# Interface mutations in a minibinder against a DUF2760 protein

Target, a DUF2760 domain-containing protein from Chromatiaceae (possibly a single domain of it): MAAPEPPLSRRIRLALKQAWRILVGPRPDAALELQQAHDQNARRGGQDAALQLLALLQREGRLVDFLQQDIADSDDATLGASARIVHNGCRRVLDEHLPLAPICQAPEGTRITLEPGFDANRLRPSGALVGEPPFTGTLIHPGWEVRAVRLPAPTPGHDPRIIAAAEVEL

Starting design, a 76-residue minibinder: MEELLEIMKELIKVVAPKNRFYSALLRDAYRLVKNADDDDDDEIIDLYFDAFLHLYKKYLKKDAKKLKEIFKEFRR

This is the structural model for those sequences.
Amino acid sequence: MAAPEPPLSRRIRLALKQAWRILVGPRPDAALELQQAHDQNARRGGQDAALQLLALLQREGRLVDFLQQDIADSDDATLGASARIVHNGCRRVLDEHLPLAPICQAPEGTRITLEPGFDANRLRPSGALVGEPPFTGTLIHPGWEVRAVRLPAPTPGHDPRIIAAAEVEL
Amino acid sequence: MEELLEIMKELIKVVAPKNRFYSALLRDAYRLVKNADDDDDDEIIDLYFDAFLHLYKKYLKKDAKKLKEIFKEFRR
Repeated sequence: MAAPEPPLSRRIRLALKQAWRILVGPRPDAALELQQAHDQNARRGGQDAALQLLALLQREGRLVDFLQQDIADSDDATLGASARIVHNGCRRVLDEHLPLAPICQAPEGTRITLEPGFDANRLRPSGALVGEPPFTGTLIHPGWEVRAVRLPAPTPGHDPRIIAAAEVEL
Repeated sequence: MEELLEIMKELIKVVAPKNRFYSALLRDAYRLVKNADDDDDDEIIDLYFDAFLHLYKKYLKKDAKKLKEIFKEFRR
């Protein structure tokens, strides 16, 4: 003899109790506060990553020092020699943390055919677009794509707005 | 090597009040020479010597023949 199913009235009460839990879950203002906290945290994470990259470029290439100087009074030879040091250091940062590759492998000047459905985010046609794809044109810049993002974890207790500490010689 | 470090200190003293970026590069060059290691990249060393020579000529307005000889000895 199978056990009887619960009475219909009990099944209805259980269903209403579970519907009540769904309906009276977190208050709407609490849910909005949680969403706003998530959005703020994501924005701060992106800002901190940008500041971290600036700190890396300053540490390895002195990029901020270079950009903050008035170069109008510098002679070309001295400026060129110093700029090669900045270039070397900044290249190391990109190679280590944000390695780049061209989007298109073909040399500049190569004739390229843009097939129907080409990805406009990767290949940007310019000039007089006539008719329908396929379009044929000349590759004038291969584009750049970041192959990986390898930023170090934030240091606990570090203020990311301090991209380079002041240096005091004792 | 002490002679090279003293020339670098002299140049840093002259440049520091005049250009913050160049004095920072000269201090980097000073640390590179002071802490020289066989594992140091020759390309980086050459970049700093080239910048140092230009700054030496610009700010001390001296012939660089002796300085170039000192660099050759440092390079081994």

The site was a largely helical target surface, with Phe66, Ala81, Ile85 and Val86 set among polar residues such as Arg62, Asp65, Gln69, Asp75 and Thr78. The binder met it mainly through its second and third helices. Structures and outcomes alike were computed, and none was confirmed by experiment. Each round mutated the best binder so far, termed the working design, and was judged against it.

## Helix 3 and the start of helix 2

Round 1 mutated Lys58 to Glu in helix 3, and the variant was predicted to outperform the starting design. Lys58 had formed a salt bridge with target Asp75. Glu58 placed a like charge near that aspartate but formed a hydrogen bond to target Thr78. A carboxylate is a good acceptor for a threonine hydroxyl, and this bond may have been worth more than the ion pair. Glu58 was carried forward.

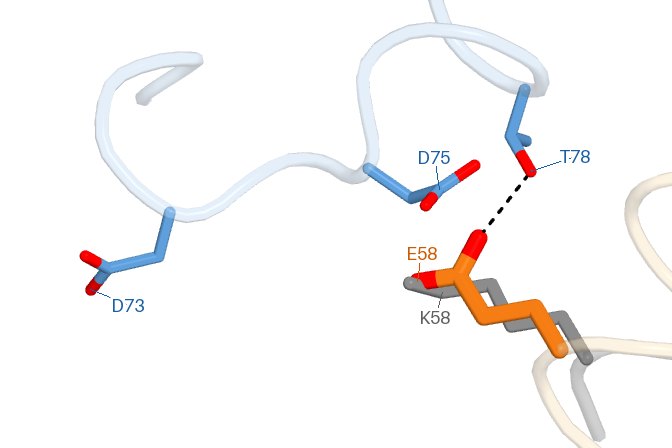
Lys58 to Glu beside target Asp73, Asp75 and Thr78, with the old side chain gray, the new one orange and target residues blue. Dashes in these pictures mark polar contacts in a single prediction; some don't hold up in repeat predictions, and the text doesn't count them.

Round 2 combined Arg20 to Phe in helix 2 with Tyr48 to Gln in helix 3. The predicted outcome was a gain of affinity. Arg20 had lacked a stable partner, whereas Phe20 lay against target Asp65, Gln68 and Gln69 and made a backbone hydrogen bond to the last. Gln48 only grazed target Ile85, on which the tyrosine had rested. Elsewhere, binder Glu43 gained a hydrogen bond to target Asn88, and binder Asn19 exchanged its hydrogen bond to target Gln69 for packing. Both mutations were kept, although this round could not apportion the credit.

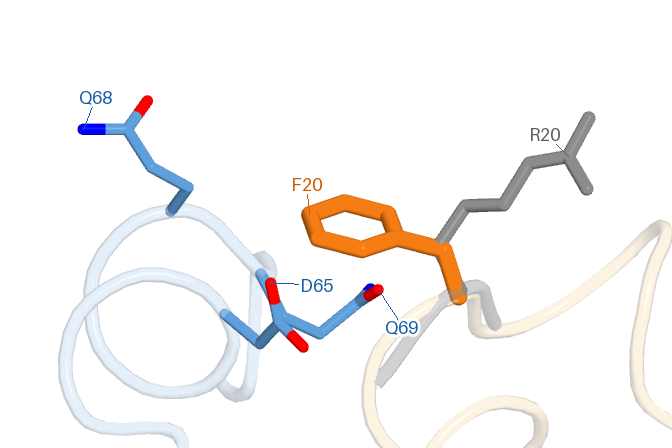
Arg20 to Phe with target Asp65, Gln68 and Gln69.

## Around target Arg62, Gln69 and Thr78

Round 3 changed Leu25 to Ile and Asp28 to Glu, both in helix 2. Compared with the working design, this binder showed a predicted loss of affinity. Ile25 still touched target Ser82 and Ile85, while Glu28 kept the salt bridge to target Arg62 but no longer packed against it. Either the longer acid or the β-branched isoleucine could have fitted less well, and neither was retained.

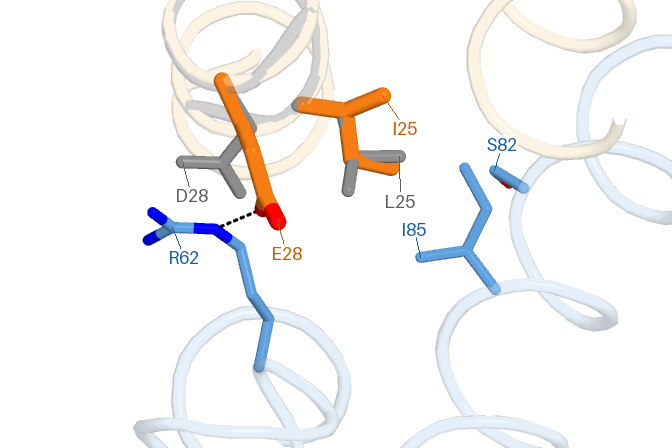
Leu25 to Ile and Asp28 to Glu with target Arg62, Ser82 and Ile85.

With Asp28 to Tyr and His54 to Phe in round 4, modelled binding came out far weaker. Asp28 had paired with target Arg62, and His54, in helix 3, had rested on target Ala77, Thr78 and Ala81. The variant could not be placed reliably on the target, so its contacts were unknown. Losing the charge opposite the arginine plausibly contributed, but the mutations were not tested separately.

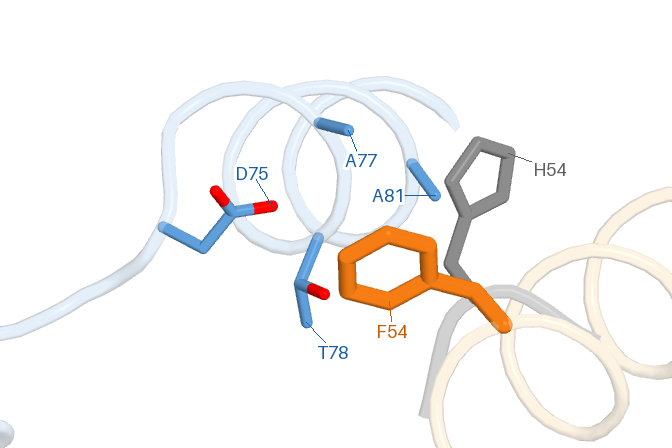
His54 to Phe with target Asp75, Ala77, Thr78 and Ala81.

In round 5, the Phe20 to Asn variant behaved in the prediction as a compromised binder. The backbone hydrogen bond to target Gln69 survived, but packing against target Asp65, Gln68 and Gln69 disappeared. Even polar side chains present methylene groups and flat faces to an aromatic ring, and asparagine was probably too small and polar to cover them.

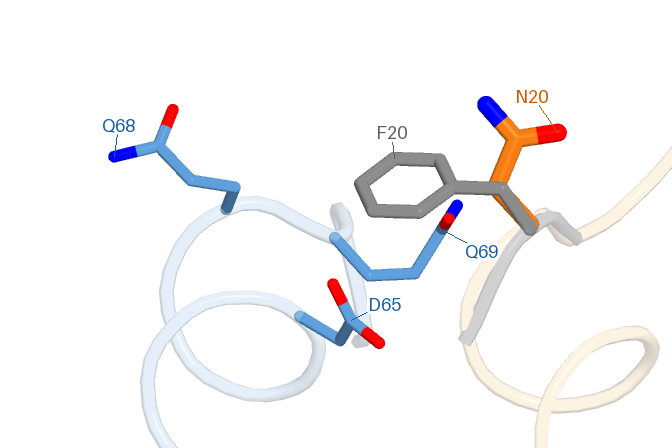
Phe20 to Asn with target Asp65, Gln68 and Gln69.

The Asp28 to Ser variant of round 6 was expected to bind less strongly. A hydrogen bond to target Arg62 replaced the salt bridge and packing. This single mutation suggested that a short, neutral hydroxyl was a poorer partner for the guanidinium group than a carboxylate.

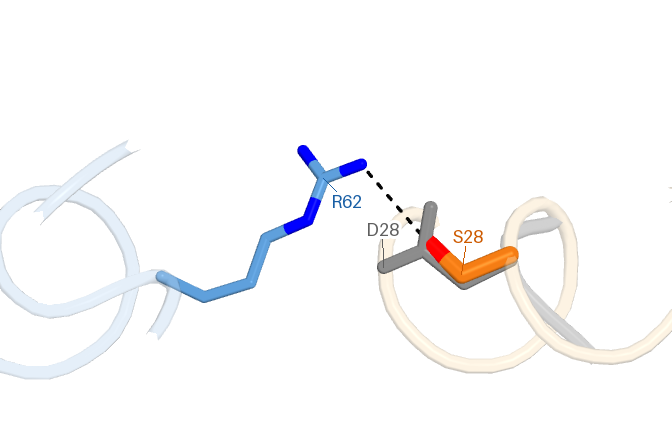
Asp28 to Ser opposite target Arg62.

Round 7 introduced Phe21 to Asp and Asp28 to Met, and the working design remained by far the better predicted binder. Phe21, in helix 2, had nestled among target Asp65, Phe66, Gln69, Ser82 and Val86. No dependable arrangement emerged for the variant. An acid would be costly in that partly nonpolar pocket, especially beside another acid, but the loss of binder Asp28 could also have been responsible.

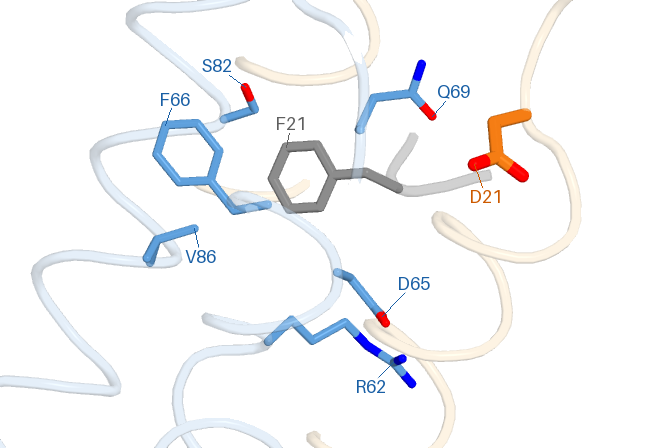
Phe21 to Asp, with the variant laid onto the earlier design's pose, among target Arg62, Asp65, Phe66, Gln69, Ser82 and Val86.

Round 8 reverted Phe20 to Arg, for a predicted loss of affinity. Like asparagine, arginine kept the backbone hydrogen bond to target Gln69 without the ring's packing, so length alone apparently did not suffice. Because binder Gln48 stayed in place, this comparison isolated a benefit of Phe20.

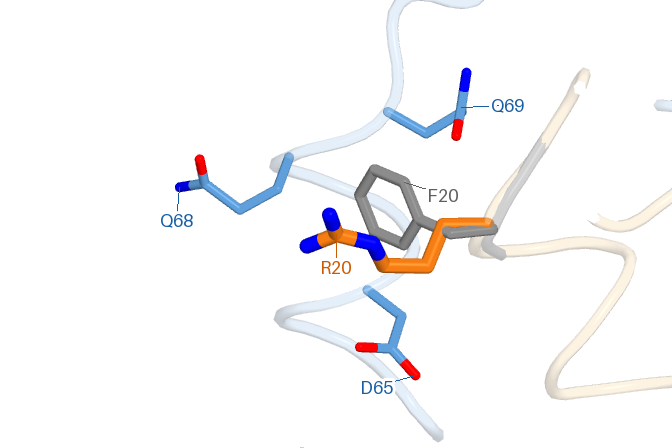
Phe20 to Arg with target Asp65, Gln68 and Gln69.

Round 9 paired Phe20 to Asn with Glu58 to Gln. Relative to the working design, computed affinity fell. Asn20 again lacked the ring's packing. Gln58 removed the like-charge pairing, kept the hydrogen bond to target Thr78 and lay against both that residue and target Asp75. Binder Tyr22 gained a hydrogen bond to target Ser74, while binder Asp28 lost its packing against target Arg62. Since Asn20 had been unfavorable alone, the effect of Gln58 remained unresolved. The working design was still that of round 2.

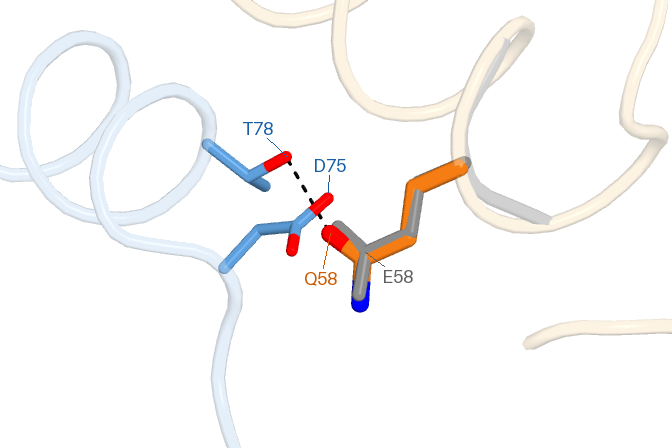
Glu58 to Gln with target Asp75 and Thr78.

## The end of helix 3 and the face of helix 2

With Leu55 to Ile in round 10, predicted binding came out stronger. This helix 3 residue went from packing against target Thr78 to merely brushing it, so its own contact did not explain the gain. However, binder Tyr22 gained packing and a hydrogen bond with target Ser74, and binder His54 gained a backbone hydrogen bond to target Thr78, although binder Asp28 lost packing against target Arg62. Isoleucine may have let its neighbors settle more favorably. Ile55 joined the working design.

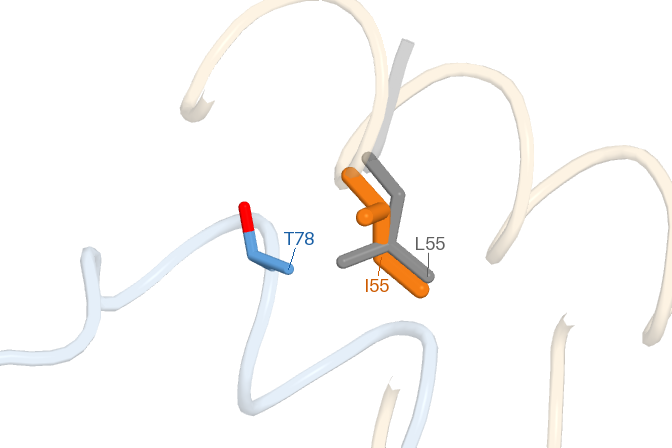
Leu55 to Ile beside target Thr78.

In round 11, the Ala24 to Asp variant was modelled as a poorer binder. Asp24, in helix 2, kept the alanine's contact with target Arg62 and added a salt bridge to it. It also sat close to the like charge of target Asp65, and binder Arg27 lost its salt bridge with target Glu169. These costs apparently outweighed the new ion pair.

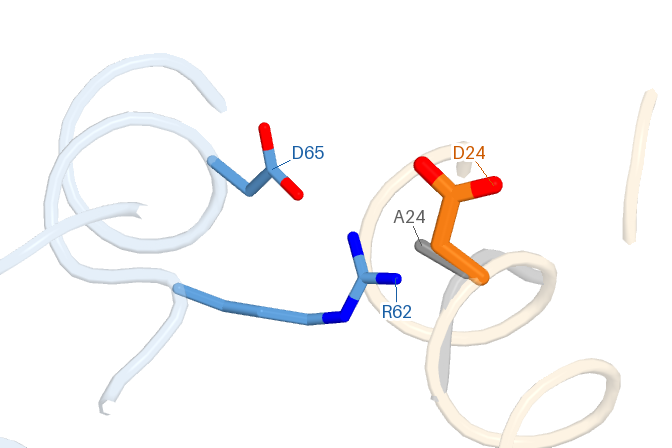
Ala24 to Asp with target Arg62 and Asp65.

Round 12 tested Phe20 to Arg again, now alongside Ile55, and the variant was expected to bind less tightly. Packing against target Asp65, Gln68 and Gln69 vanished while the backbone hydrogen bond persisted. Binder Asp28 regained packing against target Arg62, evidently without making up for the ring.

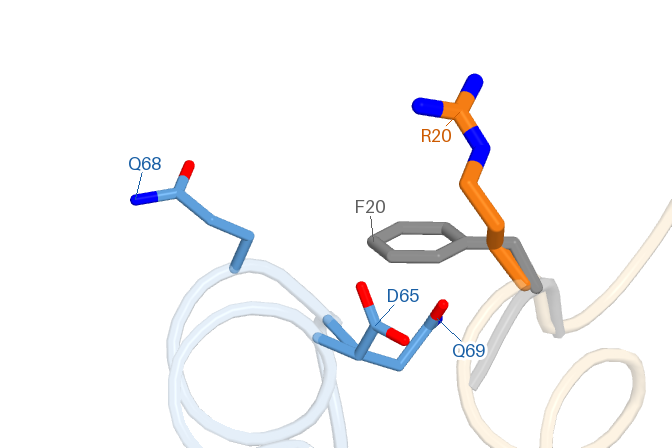
Phe20 to Arg near target Asp65, Gln68 and Gln69.

Round 13 mutated Glu58 to Arg, which left the working design much the better predicted binder. By then Glu58 lay against target Asp75 and hydrogen-bonded both to its backbone and to target Thr78. Arg58 offered only a salt bridge to that aspartate, and the contacts gained by binder Tyr22 and His54 in round 10 were lost. Together with round 1, this suggested that accepting hydrogen bonds mattered more here than complementing the nearby charge.

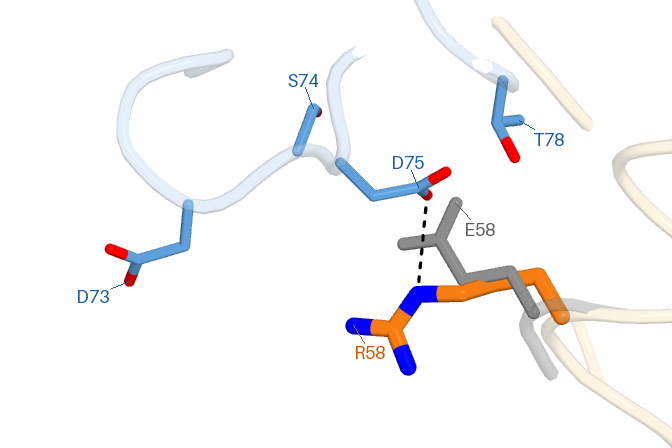
Glu58 to Arg with target Asp73, Ser74, Asp75 and Thr78.

## The target helix from Ala81 to Asn88

Round 14 changed Leu47 to Val in helix 3. The computed outcome was reduced affinity. Leucine had lain against target Arg84 and Asn88, whereas valine touched target Arg84 and Ile85. Binder Glu43 also lost its hydrogen bond to target Asn88. The longer leucine probably helped hold this end of the interface together.

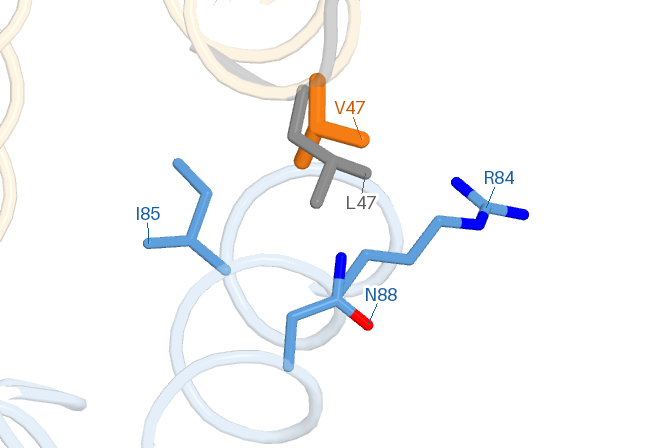
Leu47 to Val with target Arg84, Ile85 and Asn88.

In round 15, the binder carrying Ala51 to Ser showed lower predicted affinity than the working design. This helix 3 position traded packing against target Ala81 for a hydrogen bond to target Ser82. Binder Tyr22, Asp28 and Ile55 also gained interactions, so the contacts did not readily explain the loss. One possibility was that stripping water from the hydroxyl cost more than the new bond returned.

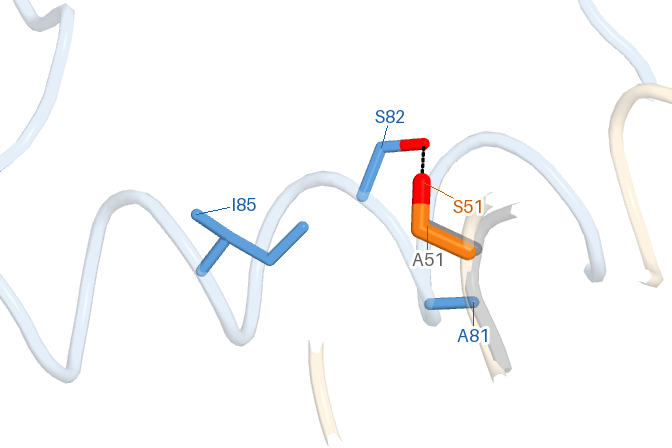
Ala51 to Ser with target Ala81, Ser82 and Ile85.

With Leu25 to Thr in round 16, modelled binding came out weaker. Leucine had covered target Ser82 and Ile85, whereas the smaller, more polar threonine only skimmed target Arg62 and Ile85. Binder Ile55 and Glu58 gained packing against target Thr78, and binder Tyr22 lost packing against target Ser74. Reduced nonpolar contact at position 25 was the likeliest cause.

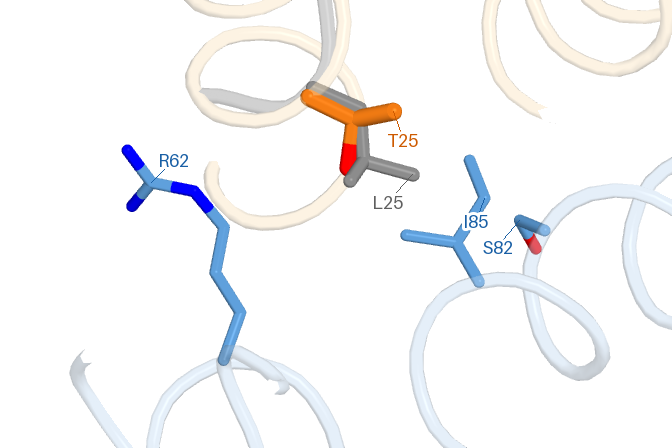
Leu25 to Thr with target Arg62, Ser82 and Ile85.

## The whole interface

The best design was that of round 10, which carried Arg20 to Phe, Tyr48 to Gln, Leu55 to Ile and Lys58 to Glu. It was predicted to bind far better than the starting design, and its interface was modelled with confidence.

Final design: MEELLEIMKELIKVVAPKNFFYSALLRDAYRLVKNADDDDDDEIIDLQFDAFLHIYKEYLKKDAKKLKEIFKEFRR

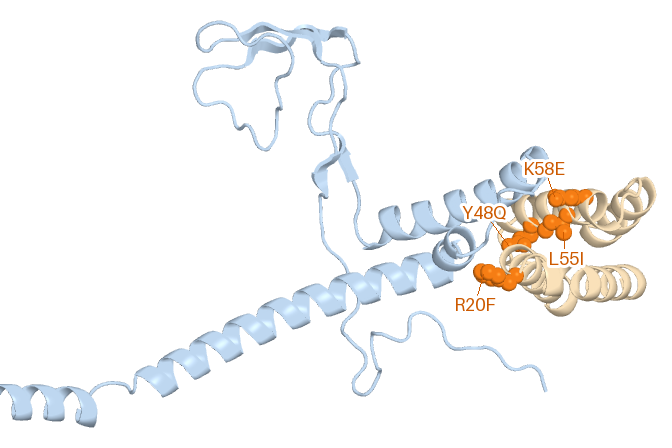
The final complex, with the target pale blue, the binder pale orange and the side chains that differ from the start as orange spheres.

On binder helix 2, the predictions favored an aromatic ring at position 20 against target Asp65, Gln68 and Gln69, leucine at 25 over target Ile85, and aspartate at 28 opposite target Arg62. Binder Phe21, Tyr22 and His54 also lined the interface, although none was mutated alone. On helix 3, they favored the reach of leucine at 47, a small nonpolar alanine at 51, isoleucine over leucine at 55, and glutamate at 58 to accept hydrogen bonds from target Thr78 and the backbone of target Asp75.

The predictions disfavored a positive charge at binder position 58 and aspartate at 24, even though each formed a salt bridge. They also disfavored asparagine or arginine at 20, shorter side chains at 25 and 47, and serine at 28 or 51. Against this target, an added ion pair or hydrogen bond was no guarantee of better predicted binding when it displaced existing contacts.